Q: Which surface does the binder cover? The target is a DUF2383 domain-containing protein from Bacteroidota: MIKIKTLNTDISIHVLRKLLEINHNRIDVYKTAFNGTRYKDLKTFFTGCIKTSQKCNVELENEVQQLDGDILNNFSVTGKIFTFWMIINVALSNYGRKRILDYCKYGEEIVKKAYHKVLQKKNSKNITIKQIKIITKQQGLMESDHKNVSYLRDNSV

The starting design is a 63-residue minibinder: SSSSSSSSEEEEEEEEAEEELEEILATALKNAKKREKGELSEEEEEEMDKMMKKLPELISILL

Structure prediction before any mutation:
Amino acid sequence: MIKIKTLNTDISIHVLRKLLEINHNRIDVYKTAFNGTRYKDLKTFFTGCIKTSQKCNVELENEVQQLDGDILNNFSVTGKIFTFWMIINVALSNYGRKRILDYCKYGEEIVKKAYHKVLQKKNSKNITIKQIKIITKQQGLMESDHKNVSYLRDNSV
Amino acid sequence: SSSSSSSSEEEEEEEEAEEELEEILATALKNAKKREKGELSEEEEEEMDKMMKKLPELISILL
Repeated sequence: MIKIKTLNTDISIHVLRKLLEINHNRIDVYKTAFNGTRYKDLKTFFTGCIKTSQKCNVELENEVQQLDGDILNNFSVTGKIFTFWMIINVALSNYGRKRILDYCKYGEEIVKKAYHKVLQKKNSKNITIKQIKIITKQQGLMESDHKNVSYLRDNSV
Repeated sequence: SSSSSSSSEEEEEEEEAEEELEEILATALKNAKKREKGELSEEEEEEMDKMMKKLPELISILL
């Protein structure tokens, strides 16, 4: 048991924490976007994304805690993702609908790529079969949200 | 040795991506603040859009 909490466990915790931080940043950005937009369909989209990420983080937190991991995380790449979302937050107050949706689509592409990267064979060997199933389900939810923002963007006038 | 050279190329690609990412994030933040003040030219707005479009790929290299 103690040996299971060695290098393999630390790598698993690192992978899960990365997704946790990405979802946490996504929640924060879309809460700000919700408050800053008058468009009802954008408010609905933001609410759906917030609920998705909140649900995802409950699952990820449970897995980190089962590995006796701390849910707090400070990695270099997550700091750059946080800066990207901060740029979006600063910009959203003065942008028209089309540009807001473009920037949200770019943010959703980052989320999609993060899930894809974790599930790549070379990276997924360090997480459990249970965790792979959880993350694959979350990837499907993120792909649905990505399709929603693409639809809103492509049908914006 | 050839195998090591393949590993070195990955490290160089990540270093180049990180440098480009830092430049883009710094410039994009500066431009977002300029736009908030109404001071961004149309050329700078187009550059901002190009930078924001590149970010997912660059961040993906570092994920």

A: Two binder helices lie across a largely helical face of the target, where hydrophobic and aromatic residues such as F84, I87, Y103 and Y106 are bordered by basic K80, R99 and K113. All structures and binding outcomes here are computed predictions, not measurements.

Q: What does D49R+S60D do to the binder?

A: It is predicted to weaken binding greatly. In the second helix, D49 forms a salt bridge with the target's R99 and a hydrogen bond with Y103, while S60 lies against the target's K113. Arginine might repel R99, but the mutant has no reliable pose and neither swap is isolated.

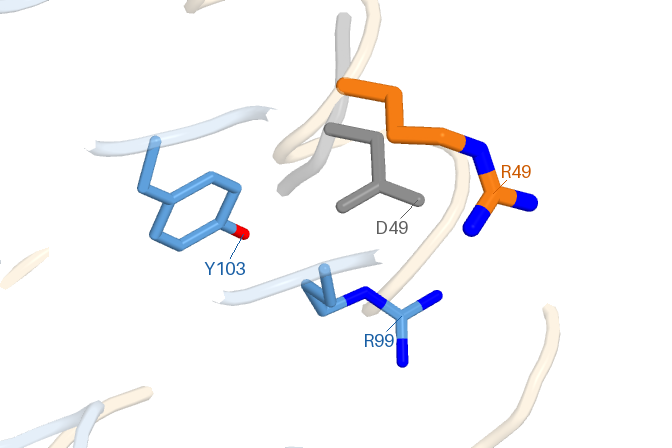
D49R overlaid on the earlier pose near R99 and Y103, with the old side chain gray, the new one orange and target residues blue. Dashes in these pictures mark polar contacts in a single prediction; the text goes by what most predictions agree on, which may be fewer bonds.

Q: And D49G+E57L?

A: The modelled interface deteriorates sharply, leaving no dependable placement. Glycine gives up the polar contacts of D49 and may loosen the helix. E57 only grazes the target's K113, though leucine could still contribute to the loss.

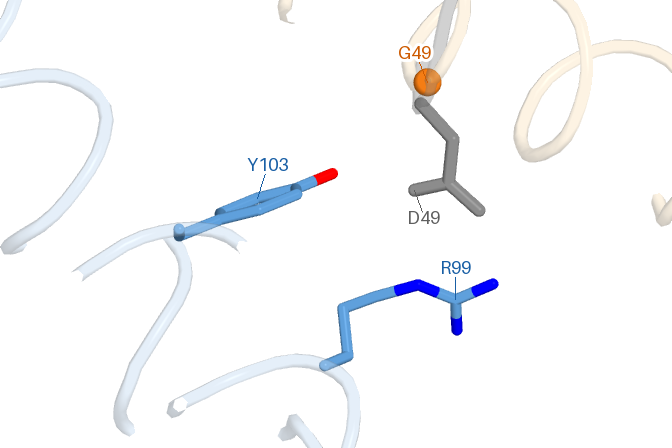
D49G overlaid on the earlier pose near the target's R99 and Y103.

Q: How does M52L fare?

A: It is predicted to be deleterious. From the second helix, methionine reaches the target's F84, I87, I88, Y103 and Y106. Leucine keeps only the tyrosines, and the first helix also loses contacts. A long, flexible side chain probably spans this patch better than a branched one.

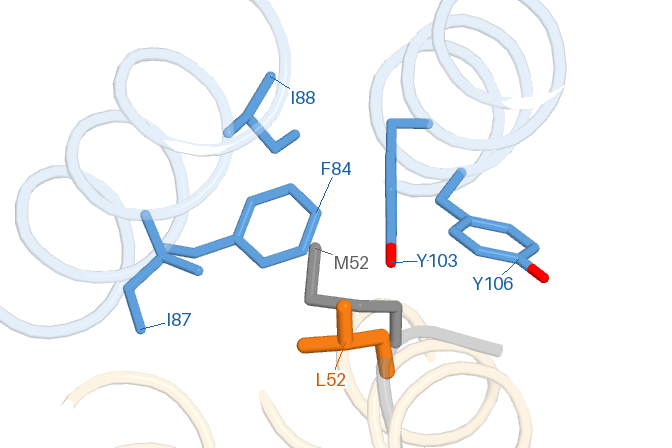
M52L with the target's F84, I87, I88, Y103 and Y106.

Q: What about L62R?

A: The swap is predicted to be neutral, so the starting design stays. Near the binder's end, leucine touches the target's V77, whereas arginine just brushes K117. That peripheral hydrophobic contact seems dispensable in this pose.

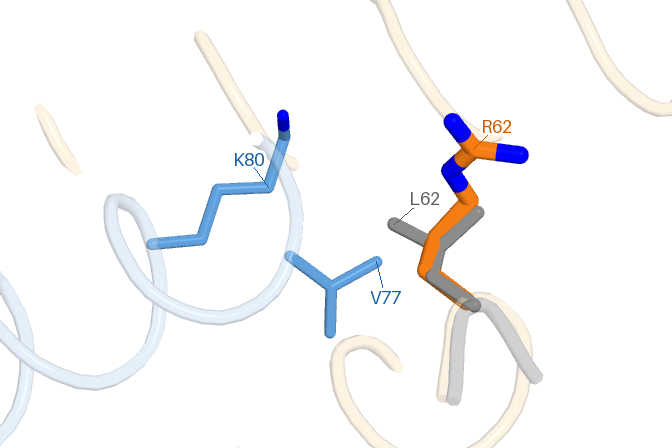
L62R with the target's V77 and K80.

Q: What happens with A28V+P56D?

A: Predicted binding weakens severely, and the pose becomes uncertain. A28, in the first helix, rests on the target's I87; P56, in the second, meets Y106, E109 and I110. Valine might crowd its site, or aspartate might repel E109.

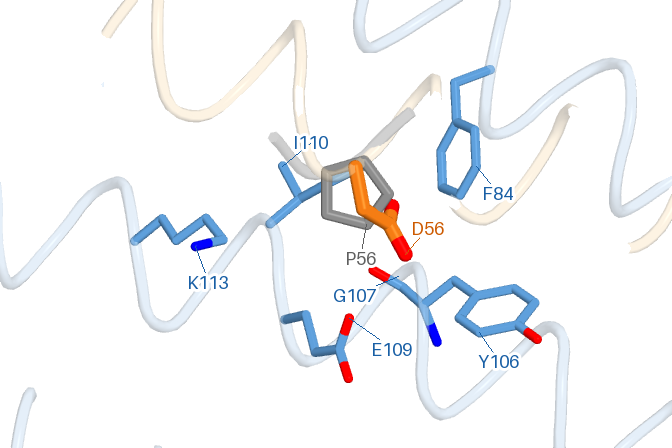
P56D overlaid on the earlier pose among target residues including Y106, E109 and I110.

Q: And I59A?

A: The modelled interface improves, making this the best design so far. Isoleucine, late in the second helix, contacts the target's I81, F84 and I110; alanine retains only I110. However, the binder's L21 now reaches I81, and its I24 and A28 reach F84. The smaller residue may let the first helix settle closer, outweighing losses that include the salt bridge from the binder's E45 to R99.

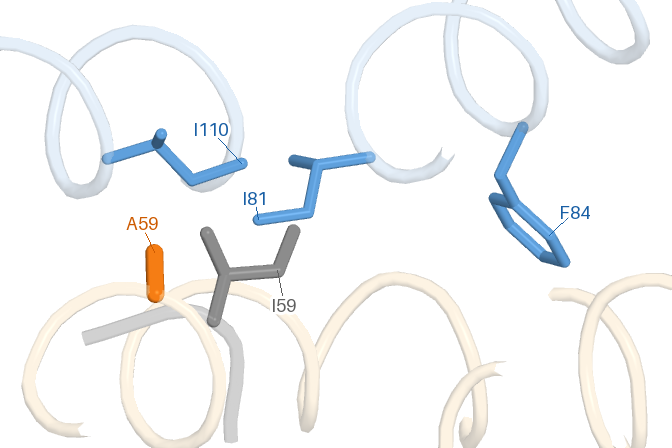
I59A with the target's I81, F84 and I110.

Q: With A59 in place, what does E45D+D49S do?

A: It is predicted to strengthen binding, and both swaps carry forward. E45 hydrogen-bonds to the target's Y95, whereas the shorter D45 bonds to N94 and pairs with R99. S49 only skims R99 and Y103, surrendering the aspartate's bonds. The pose shifts, bringing the binder's L21 onto T83 and F84. Moving the R99 partner one helical turn may suit this arrangement, though neither swap earns credit alone.

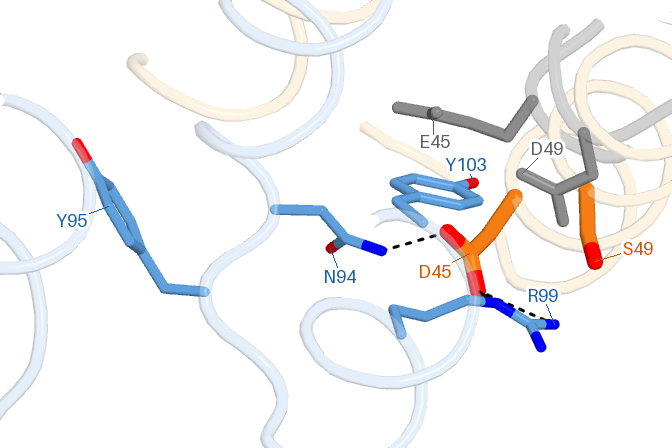
E45D+D49S with the target's N94, Y95, R99 and Y103.

Q: How about K53I?

A: It is predicted to be strongly deleterious. Both side chains lie against the target's Y106, but the pose moves and the binder's L21 leaves T83 and F84 for K80 and I81. The local contact does not explain so large a loss.

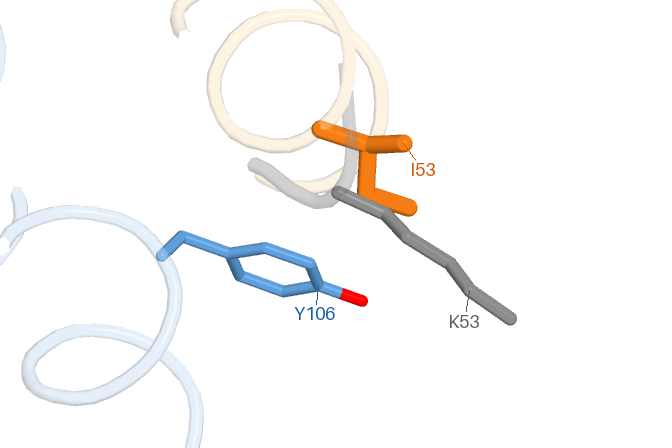
K53I beside the target's Y106.

Q: What comes of I24F+L62Q?

A: The modelled interface deteriorates badly, with no trustworthy pose. In the best design so far, I24 touches the target's I87, and L62 now lies on K80 and F84. Phenylalanine may be too bulky, or glutamine too polar. The neutral L62R belongs to an earlier pose, so it cannot settle which.

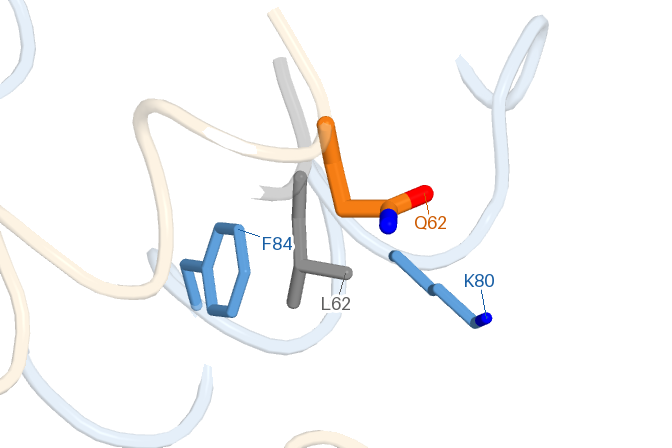
L62Q with the target's K80 and F84.

Q: And L21Y+A28R?

A: Together they are predicted to weaken binding drastically. In the first helix, L21 nestles against the target's T83, F84 and I87, and A28 against V90. Both replacements are larger and more polar, plausibly a poor match here, but the mutant's placement is too uncertain to tell.

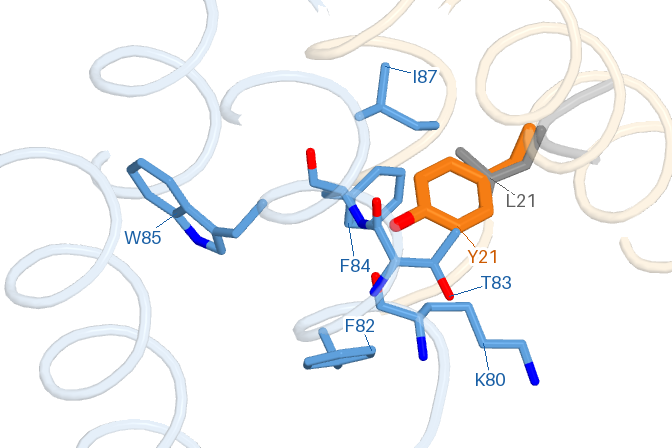
L21Y overlaid on the earlier pose among target residues including T83, F84 and I87.

Q: What does R35S+L63E do?

A: Predicted binding falls steeply. R35, in the first helix, touches the target's N94 and bonds to the backbone of S93; serine merely grazes N94. The terminal L63 contacts the target's I81, F84 and A114, while glutamate keeps only the backbone hydrogen bond to K117. Losing that hydrophobic cover may be costly, though both swaps remove contacts.

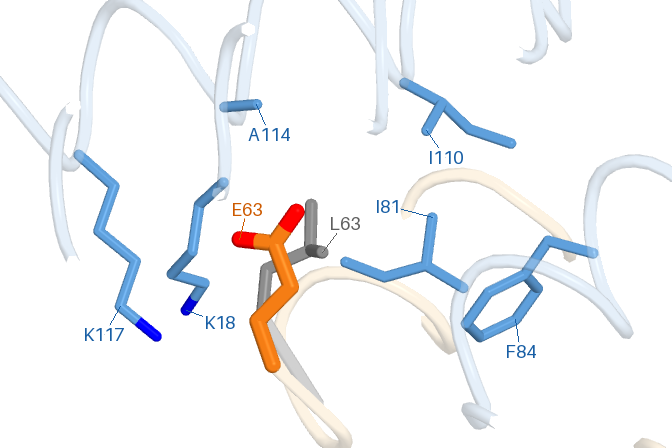
L63E among target residues including I81, F84, A114 and K117.

Q: How does L21R+E46F turn out?

A: The pair is predicted to be highly deleterious, and no reliable pose emerges. Arginine puts charge where L21 meets the target's F84 and I87, while phenylalanine removes the salt bridge from the binder's E46 to R99. Either could be responsible.

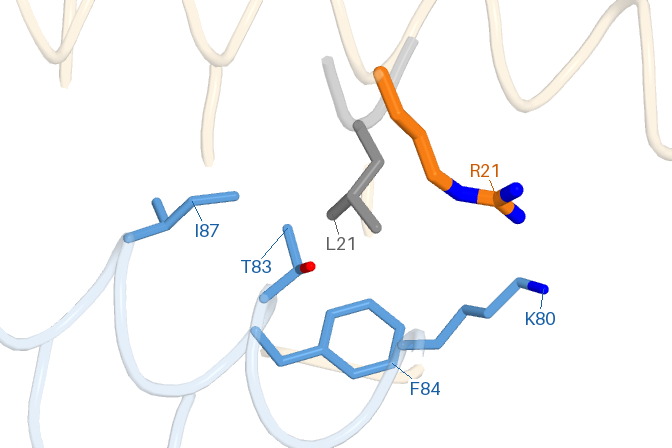
L21R overlaid on the earlier pose near the target's K80, T83, F84 and I87.

Q: And L21F+E57H?

A: The modelled interface deteriorates substantially. Phenylalanine keeps the target's F84 and gains K80, but loses T83 and I87. Histidine, like E57, scarcely reaches the target's K113. Tyrosine, arginine and phenylalanine all accompany large losses at position 21, suggesting that leucine's size and shape matter, although each comes with another swap.

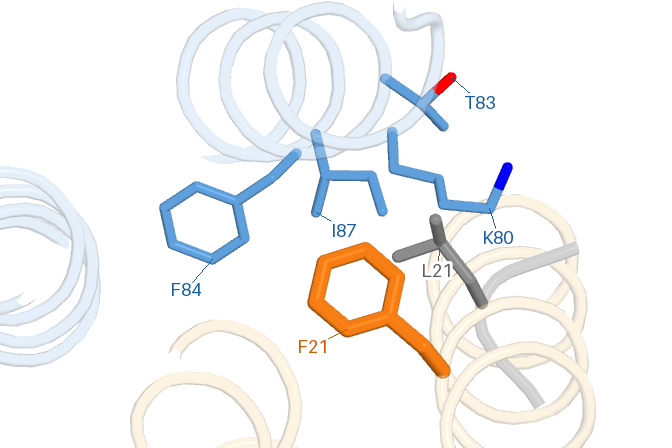
L21F with the target's K80, T83, F84 and I87.

Q: What about A32S+M48F?

A: This mutant is predicted to be beneficial and becomes the best design so far. Position 32 remains in marginal contact with the target's V90. In the second helix, M48 hardly reaches the target's Y103, whereas phenylalanine rests against both Y103 and A91. The ring plausibly fills spare space, but its effect is not separated from that of A32S.

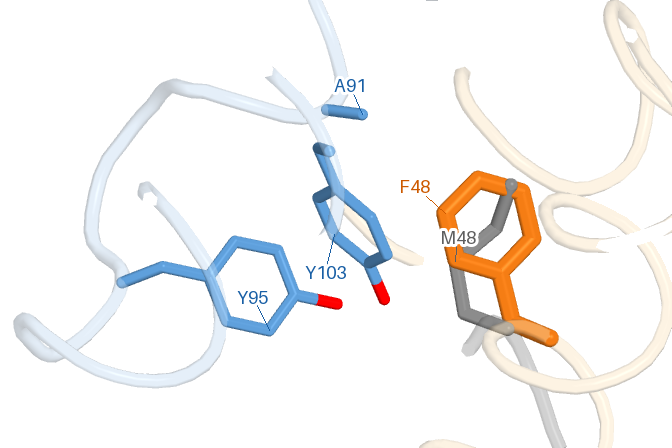
M48F with the target's A91, Y95 and Y103.

Q: What does E36K do?

A: The modelled interface is essentially unchanged, and the swap is not kept. Both residues only brush the target's N94 from the first helix, which probably explains why reversing the charge matters little.

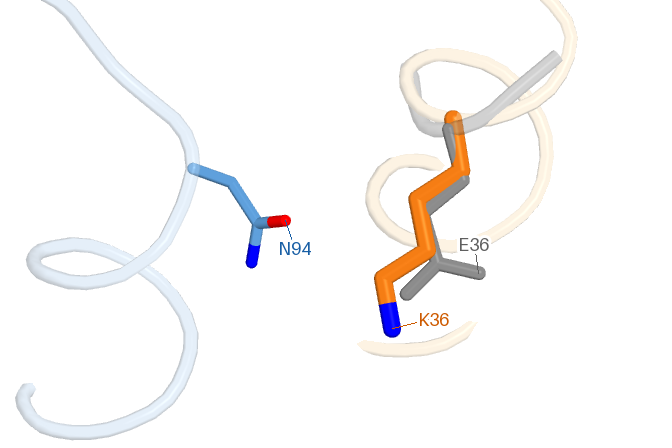
E36K near the target's N94.

Q: And R35S by itself?

A: It is predicted to be neutral and is not carried forward. Arginine now lies against the target's N94 and Y95. Serine barely reaches N94, but the binder's F48 picks up Y95. This points toward L63E as the cause of the earlier paired loss, although the background differs.

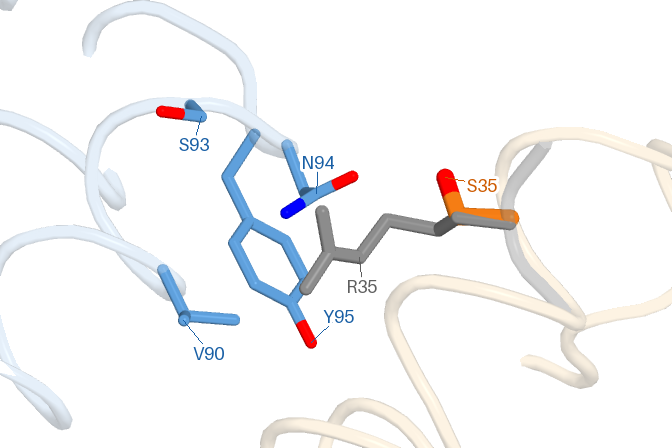
R35S with the target's V90, S93, N94 and Y95.

Q: Which design is best overall?

A: The one carrying A32S+E45D+M48F+D49S+I59A, with a confidently modelled interface and far stronger predicted binding than the start: SSSSSSSSEEEEEEEEAEEELEEILATALKNSKKREKGELSEEEDEEFSKMMKKLPELASILL

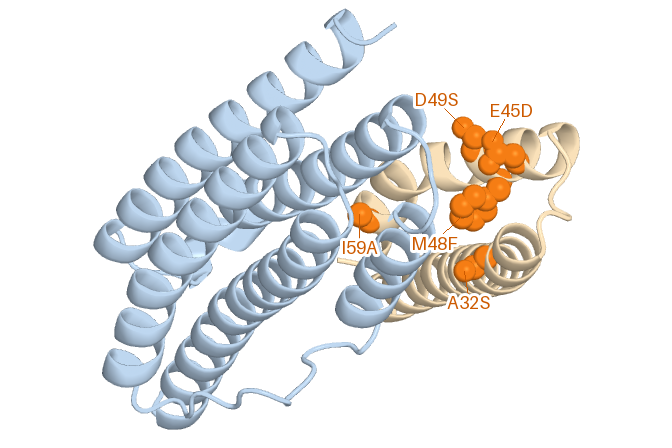
The final complex, with the target pale blue, the binder pale orange and side chains that differ from the start as orange spheres.

Q: What does this target want from a binder?

A: The predictions favor a closely fitted hydrophobic core. On the binder, that means leucine at 21 and 63 around the target's F84, flexible methionine at 52 between I87 and the tyrosines, and small alanine at 59. Lysine is preferred to isoleucine at 53. With less certainty, since the evidence comes from paired swaps, they favor phenylalanine at 48 against the target's A91 and Y103, and acids at 45 and 46 with serine at 49 facing R99. Binder positions 35 and 36 appear tolerant.

The predictions argue against branched leucine at 52 and, more tentatively, against aromatic or charged residues at 21, arginine or glycine at 49, enlarging A28, and acids at 56 or 63.